The target was a PIN domain-containing protein from Cerasicoccaceae.

Target sequence: MVIVDTGPLAFLLLPGDMTDLAQRAYDKDPAWGSAPIWRSEFRNIVVRYVREGWVSVAAAEQILRAAEDKMHPRQYNIDSNAVLDLAVQTGLSAYQCEYLALAQDLNLPLVTTQNDLVKAAPKLAISLQDYLDGV

Starting minibinder: MSRFEKLQDRIAASIVRFILKRLRKRYGDEKIDKYISDEGIDSKSDNLFDILKKLGSDFSLKDILQ

Structure prediction before any mutation:
Amino acid sequence: MVIVDTGPLAFLLLPGDMTDLAQRAYDKDPAWGSAPIWRSEFRNIVVRYVREGWVSVAAAEQILRAAEDKMHPRQYNIDSNAVLDLAVQTGLSAYQCEYLALAQDLNLPLVTTQNDLVKAAPKLAISLQDYLDGV
Amino acid sequence: MSRFEKLQDRIAASIVRFILKRLRKRYGDEKIDKYISDEGIDSKSDNLFDILKKLGSDFSLKDILQ
Repeated sequence: MVIVDTGPLAFLLLPGDMTDLAQRAYDKDPAWGSAPIWRSEFRNIVVRYVREGWVSVAAAEQILRAAEDKMHPRQYNIDSNAVLDLAVQTGLSAYQCEYLALAQDLNLPLVTTQNDLVKAAPKLAISLQDYLDGV
Repeated sequence: MSRFEKLQDRIAASIVRFILKRLRKRYGDEKIDKYISDEGIDSKSDNLFDILKKLGSDFSLKDILQ
């Protein structure tokens, strides 16, 4: 199992030139856990794409179902003090630190597409590319 | 907030690059280079959703996005 933020999931489900990389990461370990805010973030991405006319409402519904099928169903509790402590230590946003707090609590890597996450928390976070390369 | 906007931009840029790569395979590099130059398309542009609309308007993307 690995922890992911919204980036790998979005690249996996919104086809582009990063989709093959995200698919390889999923094939390497199909047990993707995440902080509960991933749903709100992913819904916001999909709604933006509907508003911009890139995806239909029907396609958006299928994308949201596929996201629930890909992600581990367990809803994790995120410790507020851990989020605060990580935000103070790293200078990252509270939203970013929700993923870090979960990864730290479970002693699992956070696989992310956010370079600032990897730079600020290199003991907890690994880039999608390095995750695939550094086995 | 700005972190989330950056992710949406990176996804849109990834889609633009994917579409252009498929268009080059279908229509040839010379035709697509001319199109990019004439339209001023840059995947680092702040208006990536406008680029997506333009590509969808100018090309039949049904076969490209399979």

All structures and binding effects described here were computed, not measured, and may be mistaken.

The first mutant changed the binder's glutamine 8 to leucine, lysine 53 to proline and glutamine 66 to arginine, and was predicted to bind far worse than the starting design, which remained the template. Gln8, in helix 1, had rested against the target's Ile45 and Arg48 and hydrogen-bonded to the latter. Lys53 had only grazed the target's Glu52, and Gln66 had no lasting contact. The mutant could not be placed reliably on the target. Leucine cannot make the hydrogen bond, and proline may have distorted helix 3, but these possibilities were not separated.

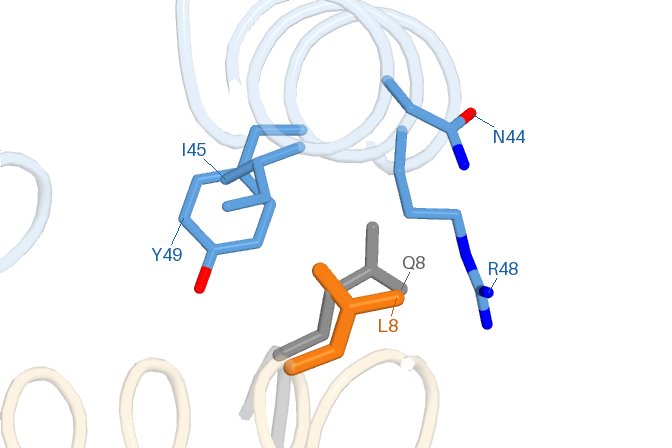
Glutamine 8 to leucine near the target's Ile45 and Arg48, with the old side chain gray, the new one orange and target residues blue. These views use one predicted model apiece and draw its polar contacts as dashes; the text counts only contacts that most of the models share.

Changing phenylalanine 4 to arginine and phenylalanine 49 to proline was expected to reduce affinity sharply, and neither was kept. The binder's Phe4, in helix 1, had lain against the target's Glu41, while Phe49, in helix 3, covered the target's Arg48, Tyr49 and Glu52. No dependable binding pose emerged. Arginine might in principle pair with Glu41, so suspicion fell more on the proline, which removed a broad ring and a backbone hydrogen-bond donor from a helix.

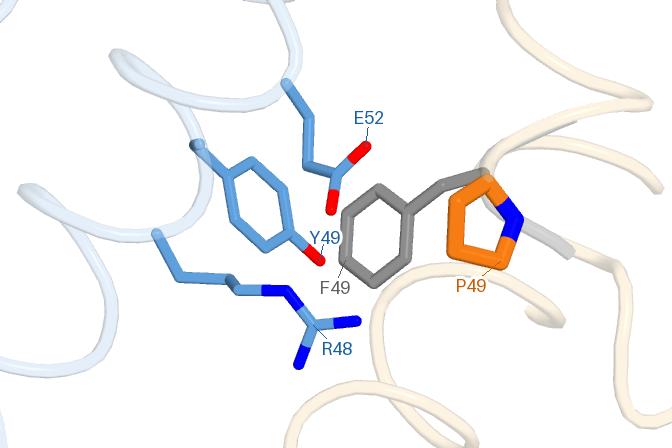
Phenylalanine 49 to proline, laid onto the earlier design's pose beside the target's Arg48, Tyr49 and Glu52.

Phenylalanine 18 to glutamine, in helix 1, was expected to leave affinity about the same, and the template stood. Both side chains lay against the target's loop at Gly16 and Asp17, and the binder's Ser14 added a contact with the target's Met18. This stretch of loop apparently did not need an aromatic partner.

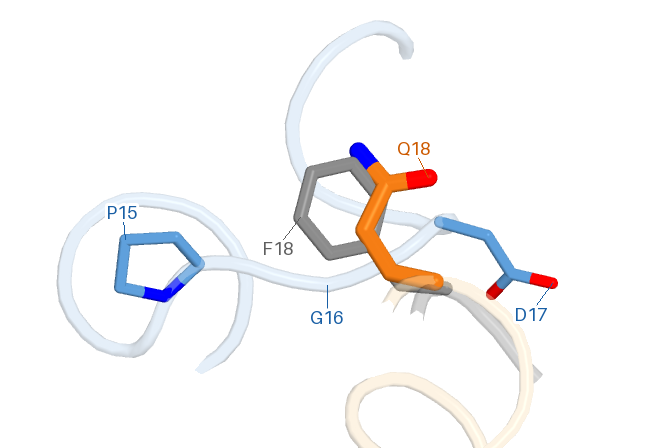
Phenylalanine 18 to glutamine beside the target's Pro15, Gly16 and Asp17.

A mutant combining leucine 7 to tryptophan, glutamine 8 to tyrosine and leucine 65 to isoleucine was expected to be a weaker binder and was set aside. The binder's Leu7 had fitted against the target's Thr6, Gly7 and Ile45, next to the hydrogen bond from Gln8. Leu65, in helix 4, had touched the target's Trp54. The mutant's placement was uncertain, but adjacent large rings could plausibly have crowded helix 1 away from the target.

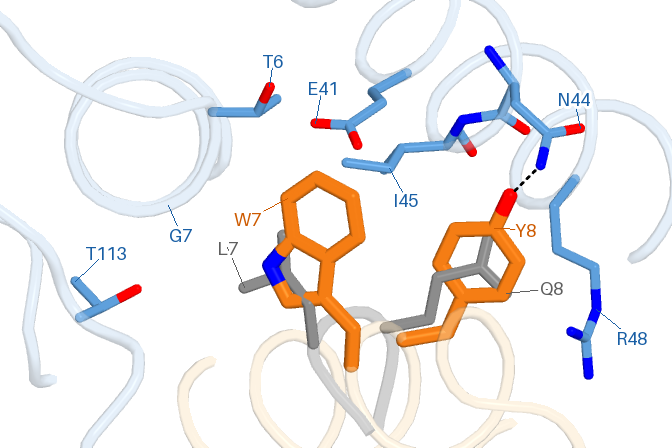
Glutamine 8 to tyrosine and leucine 7 to tryptophan, with target residues including Thr6, Gly7, Ile45 and Arg48.

On its own, arginine 17 to tyrosine was expected to hurt badly, so arginine stayed. From helix 1, the binder's Arg17 had lain along the target's Asp17 and formed a salt bridge with it. With tyrosine there was no trustworthy pose. A neutral ring cannot replace that charge pairing, which suggested that the bridge helped anchor the helix to the target's loop.

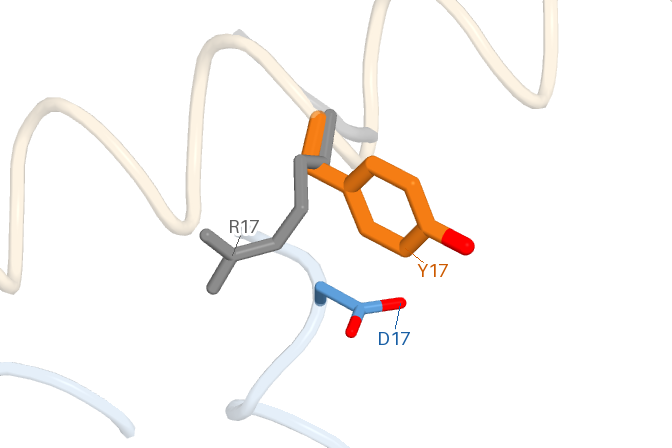
Arginine 17 to tyrosine next to the target's Asp17.

Leucine 7 to phenylalanine, serine 14 to proline and leucine 52 to phenylalanine together gave a mutant predicted to bind much worse, and it was dropped. The binder's Ser14 had touched the target's Phe11 and hydrogen-bonded to its Asp17 and Met18, partly backbone to backbone. Leu52, in helix 3, had met the target's Trp54. Again the complex could not be modelled with confidence. Proline lacks both serine's hydroxyl and its backbone NH, making it a likely culprit, although either new ring could also have caused crowding.

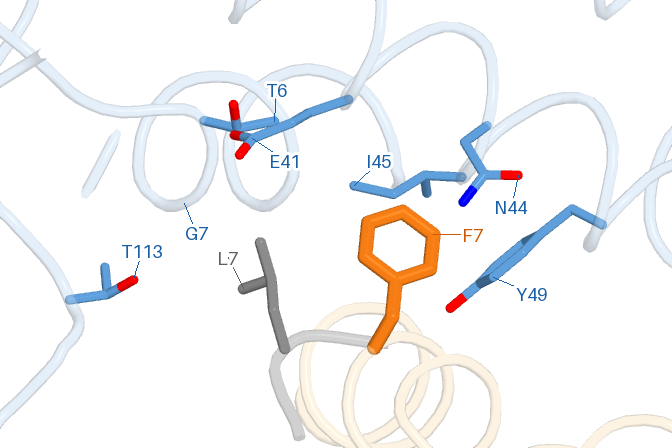
Leucine 7 to phenylalanine, laid onto the earlier design's pose near the target's Thr6, Gly7 and Ile45.

Phenylalanine 4 to methionine was expected to enhance affinity, and this mutant became the template. The binder's Met4 kept the contact with the target's Glu41 and also reached Ile45, while Ser14 picked up the target's Met18. A flexible, nonpolar side chain probably followed this helical surface better than a rigid ring.

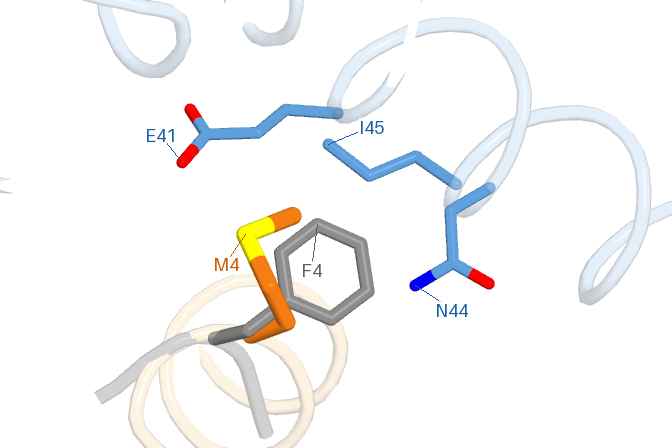
Phenylalanine 4 to methionine beside the target's Glu41, Asn44 and Ile45.

The next mutant carried arginine 10 to methionine, isoleucine 15 to leucine, phenylalanine 18 to leucine and leucine 61 to isoleucine. It was predicted to bind better, and all these substitutions were carried forward. In helix 1, Met10 gave up arginine's hydrogen bond to the backbone of the target's Thr113, but still touched that residue and gained Phe11. The binder's Leu15 added the target's Pro15 to its contacts with Tyr49 and Trp54. Leu18, and Ile61 in helix 4, kept their predecessors' partners.

Elsewhere, the binder's Arg3 gained a salt bridge to the target's Asp5 and contacts with Tyr95 and Tyr99, while Met4 and Gln8 lost the target's Ile45 and Leu7 lost Gly7. Nonpolar packing around Phe11 and Pro15 may have outweighed the losses, but no single substitution could be credited.

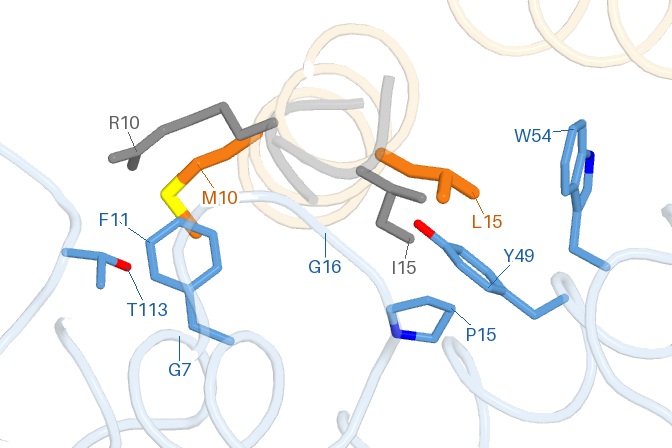
Isoleucine 15 to leucine and arginine 10 to methionine, with target residues including Phe11, Pro15, Trp54 and Thr113.

Leucine 18 to glutamine, leucine 52 to methionine and leucine 65 to glutamate were together expected to reduce affinity greatly, leaving the template unchanged. The binder's Gln18 added a hydrogen bond to the backbone of the target's Gly16, and Met52 still met Trp54. Glu65, however, lost steady contact with the target, although the binder's Ile64 now touched Trp54. The binder's Arg3 also lost several interactions, including its bridge to Asp5. Since Gln18 had been tolerated earlier, a charge at the formerly nonpolar position 65 seemed a likelier cause.

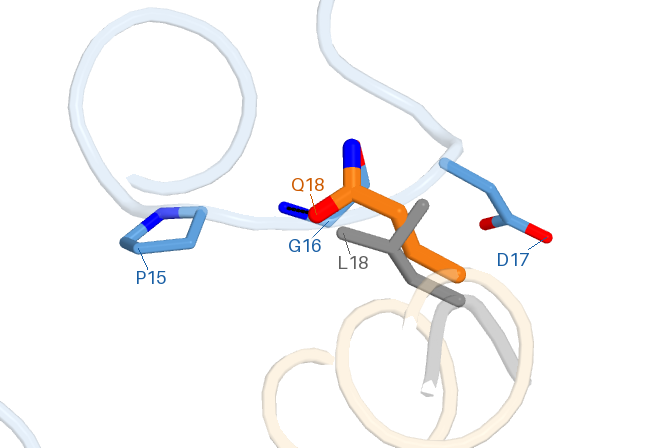
Leucine 18 to glutamine beside the target's Pro15, Gly16 and Asp17.

Little change in affinity was predicted for arginine 3 to serine, glycine 56 to asparagine and aspartate 63 to glutamate, and the mutant was not adopted. Near the start of helix 1, Ser3 surrendered arginine's salt bridges to the target's Asp5 and Glu41 and most of its packing, but kept Gln96 and hydrogen-bonded to Ser93. The binder's Asn56, in helix 3, settled against the target's Trp54, and position 63 stayed off the interface. Other contacts shifted in both directions. The arginine's extensive network was apparently replaceable.

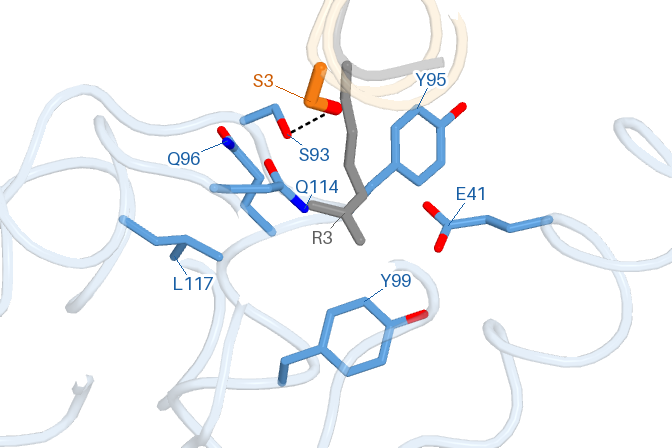
Arginine 3 to serine, with target residues including Glu41, Ser93 and Gln96.

With isoleucine 11 to leucine, glycine 56 to asparagine and lysine 62 to glutamine, the mutant was expected to be a stronger binder, and it took over as the template. Leu11, midway along helix 1, kept the target's Ala10 and Ile45 and exchanged Tyr49, including a backbone hydrogen bond, for Phe11. The binder's Asn56 hydrogen-bonded to the backbone of the target's Glu52. In helix 4, where Lys62 had made no stable contact, Gln62 hydrogen-bonded to the backbone of the target's Gly53 and lay along Trp54, Val55 and Ser56.

The binder's Met4 and Leu7 also regained the target's Ile45 and Gly7, respectively, while Leu15 lost Tyr49 and Leu18 moved from Asp17 toward Pro15. Amide side chains suit exposed backbone, which may explain some of the gain, though Asn56 had brought no net benefit in the previous combination.

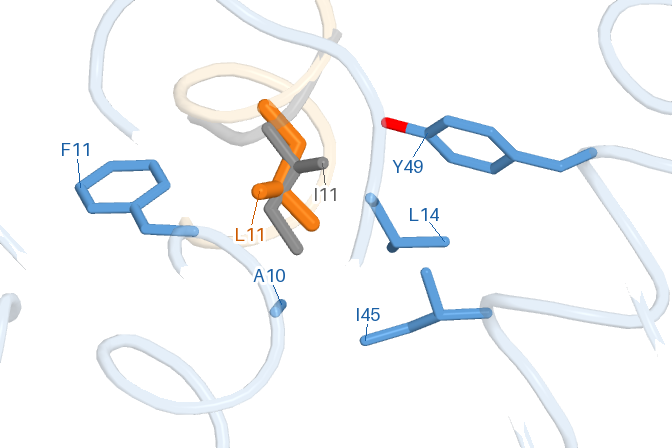
Isoleucine 11 to leucine among the target's Ala10, Phe11, Leu14, Ile45 and Tyr49.

Phenylalanine 49 to isoleucine was expected neither to help nor to hurt, and phenylalanine was retained. Either binder residue rested against the target's Arg48 and Trp54, suggesting that nonpolar bulk was enough there without a ring.

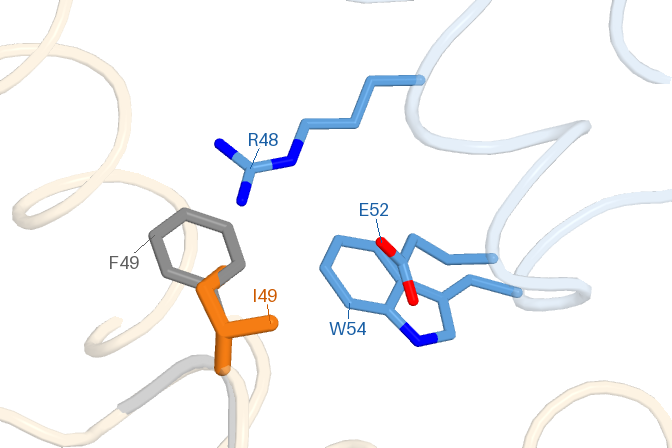
Phenylalanine 49 to isoleucine near the target's Arg48, Glu52 and Trp54.

The mutant with arginine 3 to tyrosine and leucine 7 to glutamine was predicted to bind about as well as the template, which stayed in place. The binder's Tyr3 replaced the salt bridge to the target's Glu41 with a hydrogen bond and lay against Glu41, Tyr95 and Gln96. Gln7 traded leucine's packing for a hydrogen bond to the target's Thr6, and the binder's Met4 lost Ile45. Gains and losses may have cancelled, but position 7 could evidently accommodate a polar residue of moderate size.

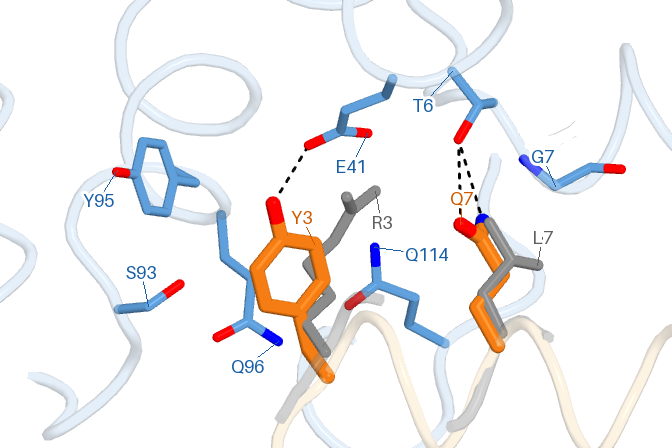
Arginine 3 to tyrosine and leucine 7 to glutamine, with target residues including Thr6, Glu41, Tyr95 and Gln96.

Arginine 17 to methionine, phenylalanine 49 to methionine and leucine 65 to phenylalanine were jointly expected to hurt severely and were discarded. The binder's Met17 still touched the target's Asp17 but could not form the salt bridge. Met49 kept the target's Arg48 and Trp54 and added Glu52, while Phe65 met the target's Pro15 as leucine had by then come to do. With packing largely preserved, the missing bridge was the clearest explanation, in agreement with the earlier tyrosine mutant.

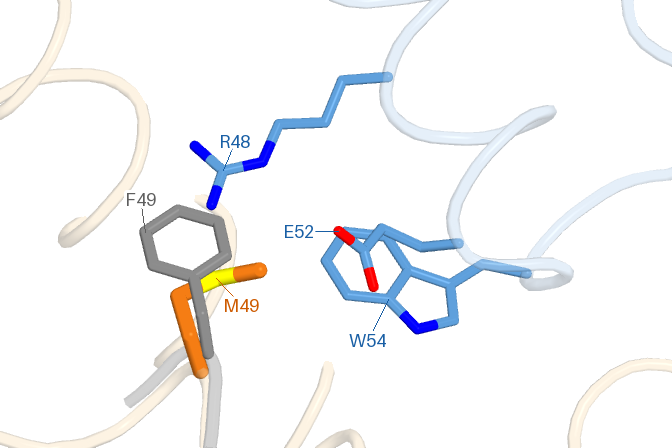
Phenylalanine 49 to methionine near the target's Arg48, Glu52 and Trp54.

Glutamine 8 to glutamate with leucine 18 to phenylalanine made no appreciable difference to predicted affinity, so neither was taken up. The binder's Glu8 turned the hydrogen bond with the target's Arg48 into a salt bridge, and Phe18 touched the target's Gly16 and Asp17 instead of Pro15 and Gly16. The new charge pair may have gained little over the bond it replaced, since charged groups are costly to strip of water.

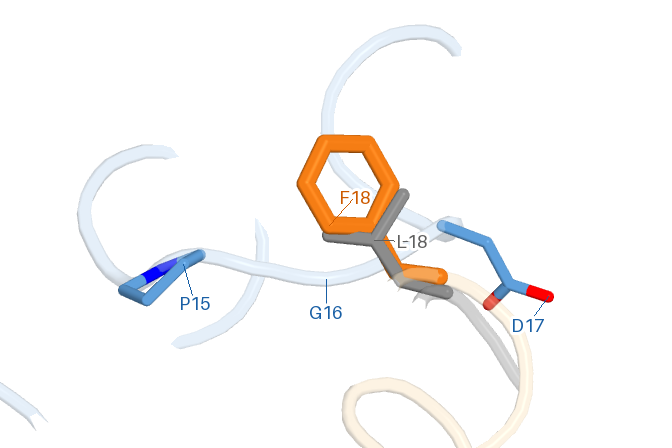
Leucine 18 to phenylalanine beside the target's Pro15, Gly16 and Asp17.

Arginine 3 to serine paired with aspartate 9 to glutamine was expected to help, and both entered the template. The binder's Ser3 lost the salt bridge to the target's Glu41 and kept only Gln96. Position 9, also in helix 1, had no persistent target contact before or after. The contacts did not explain the gain. Glutamine favors helices more than aspartate does, but that substitution was never tested alone.

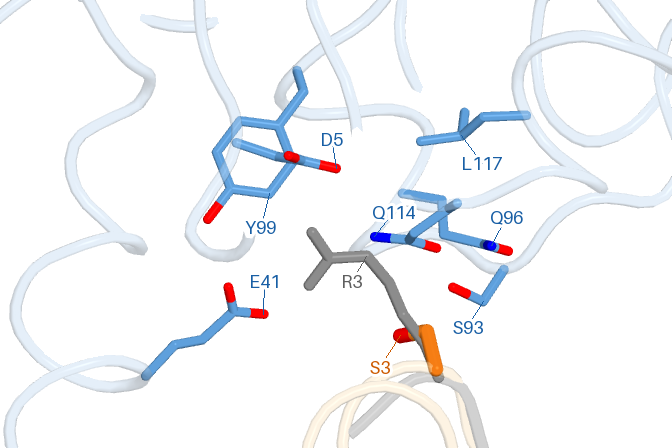
Arginine 3 to serine, with target residues including Asp5, Glu41 and Gln96.

That mutant was the best overall, predicted to bind far better than the starting design and with a confidently modelled interface. It carried Ser3, Met4, Gln9, Met10, Leu11, Leu15, Leu18, Asn56, Ile61 and Gln62 as its substitutions.

Final sequence: MSSMEKLQQMLAASLVRLILKRLRKRYGDEKIDKYISDEGIDSKSDNLFDILKKLNSDFSIQDILQ

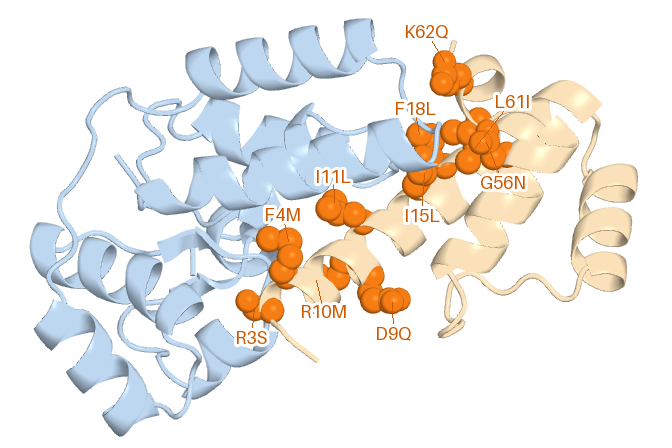
The whole final complex, with the target pale blue, the binder pale orange and side chains that differ from the start as orange spheres.

For this target, the predictions favored a first helix with an aliphatic face: binder Met4, Leu7, Met10 and Leu11 over the target's Thr6, Gly7, Ala10, Phe11 and Ile45, then Leu15 and Leu18 by its Pro15. Methionine at position 4 was the only gain isolated to one substitution. The best-supported polar anchor was binder Arg17 paired with the target's Asp17, alongside hydrogen bonds from Ser14. The final model also paired binder Lys6 with the target's Asp116, and binder Gln8 with its Arg48, where glutamate appeared acceptable too.

From helices 3 and 4, the predictions favored nonpolar side chains at binder positions 49, 52 and 61 around the target's Trp54, leucine at 65, and amides at 56 and 62 reaching the backbone of the target's Glu52 and Gly53. Binder positions 3 and 18 accepted varied chemistry. The clearest thing to avoid was losing the positive charge at position 17. Helical prolines, large rings at 7 or 8 and glutamate at 65 also looked unfavorable, though each was seen only alongside other substitutions.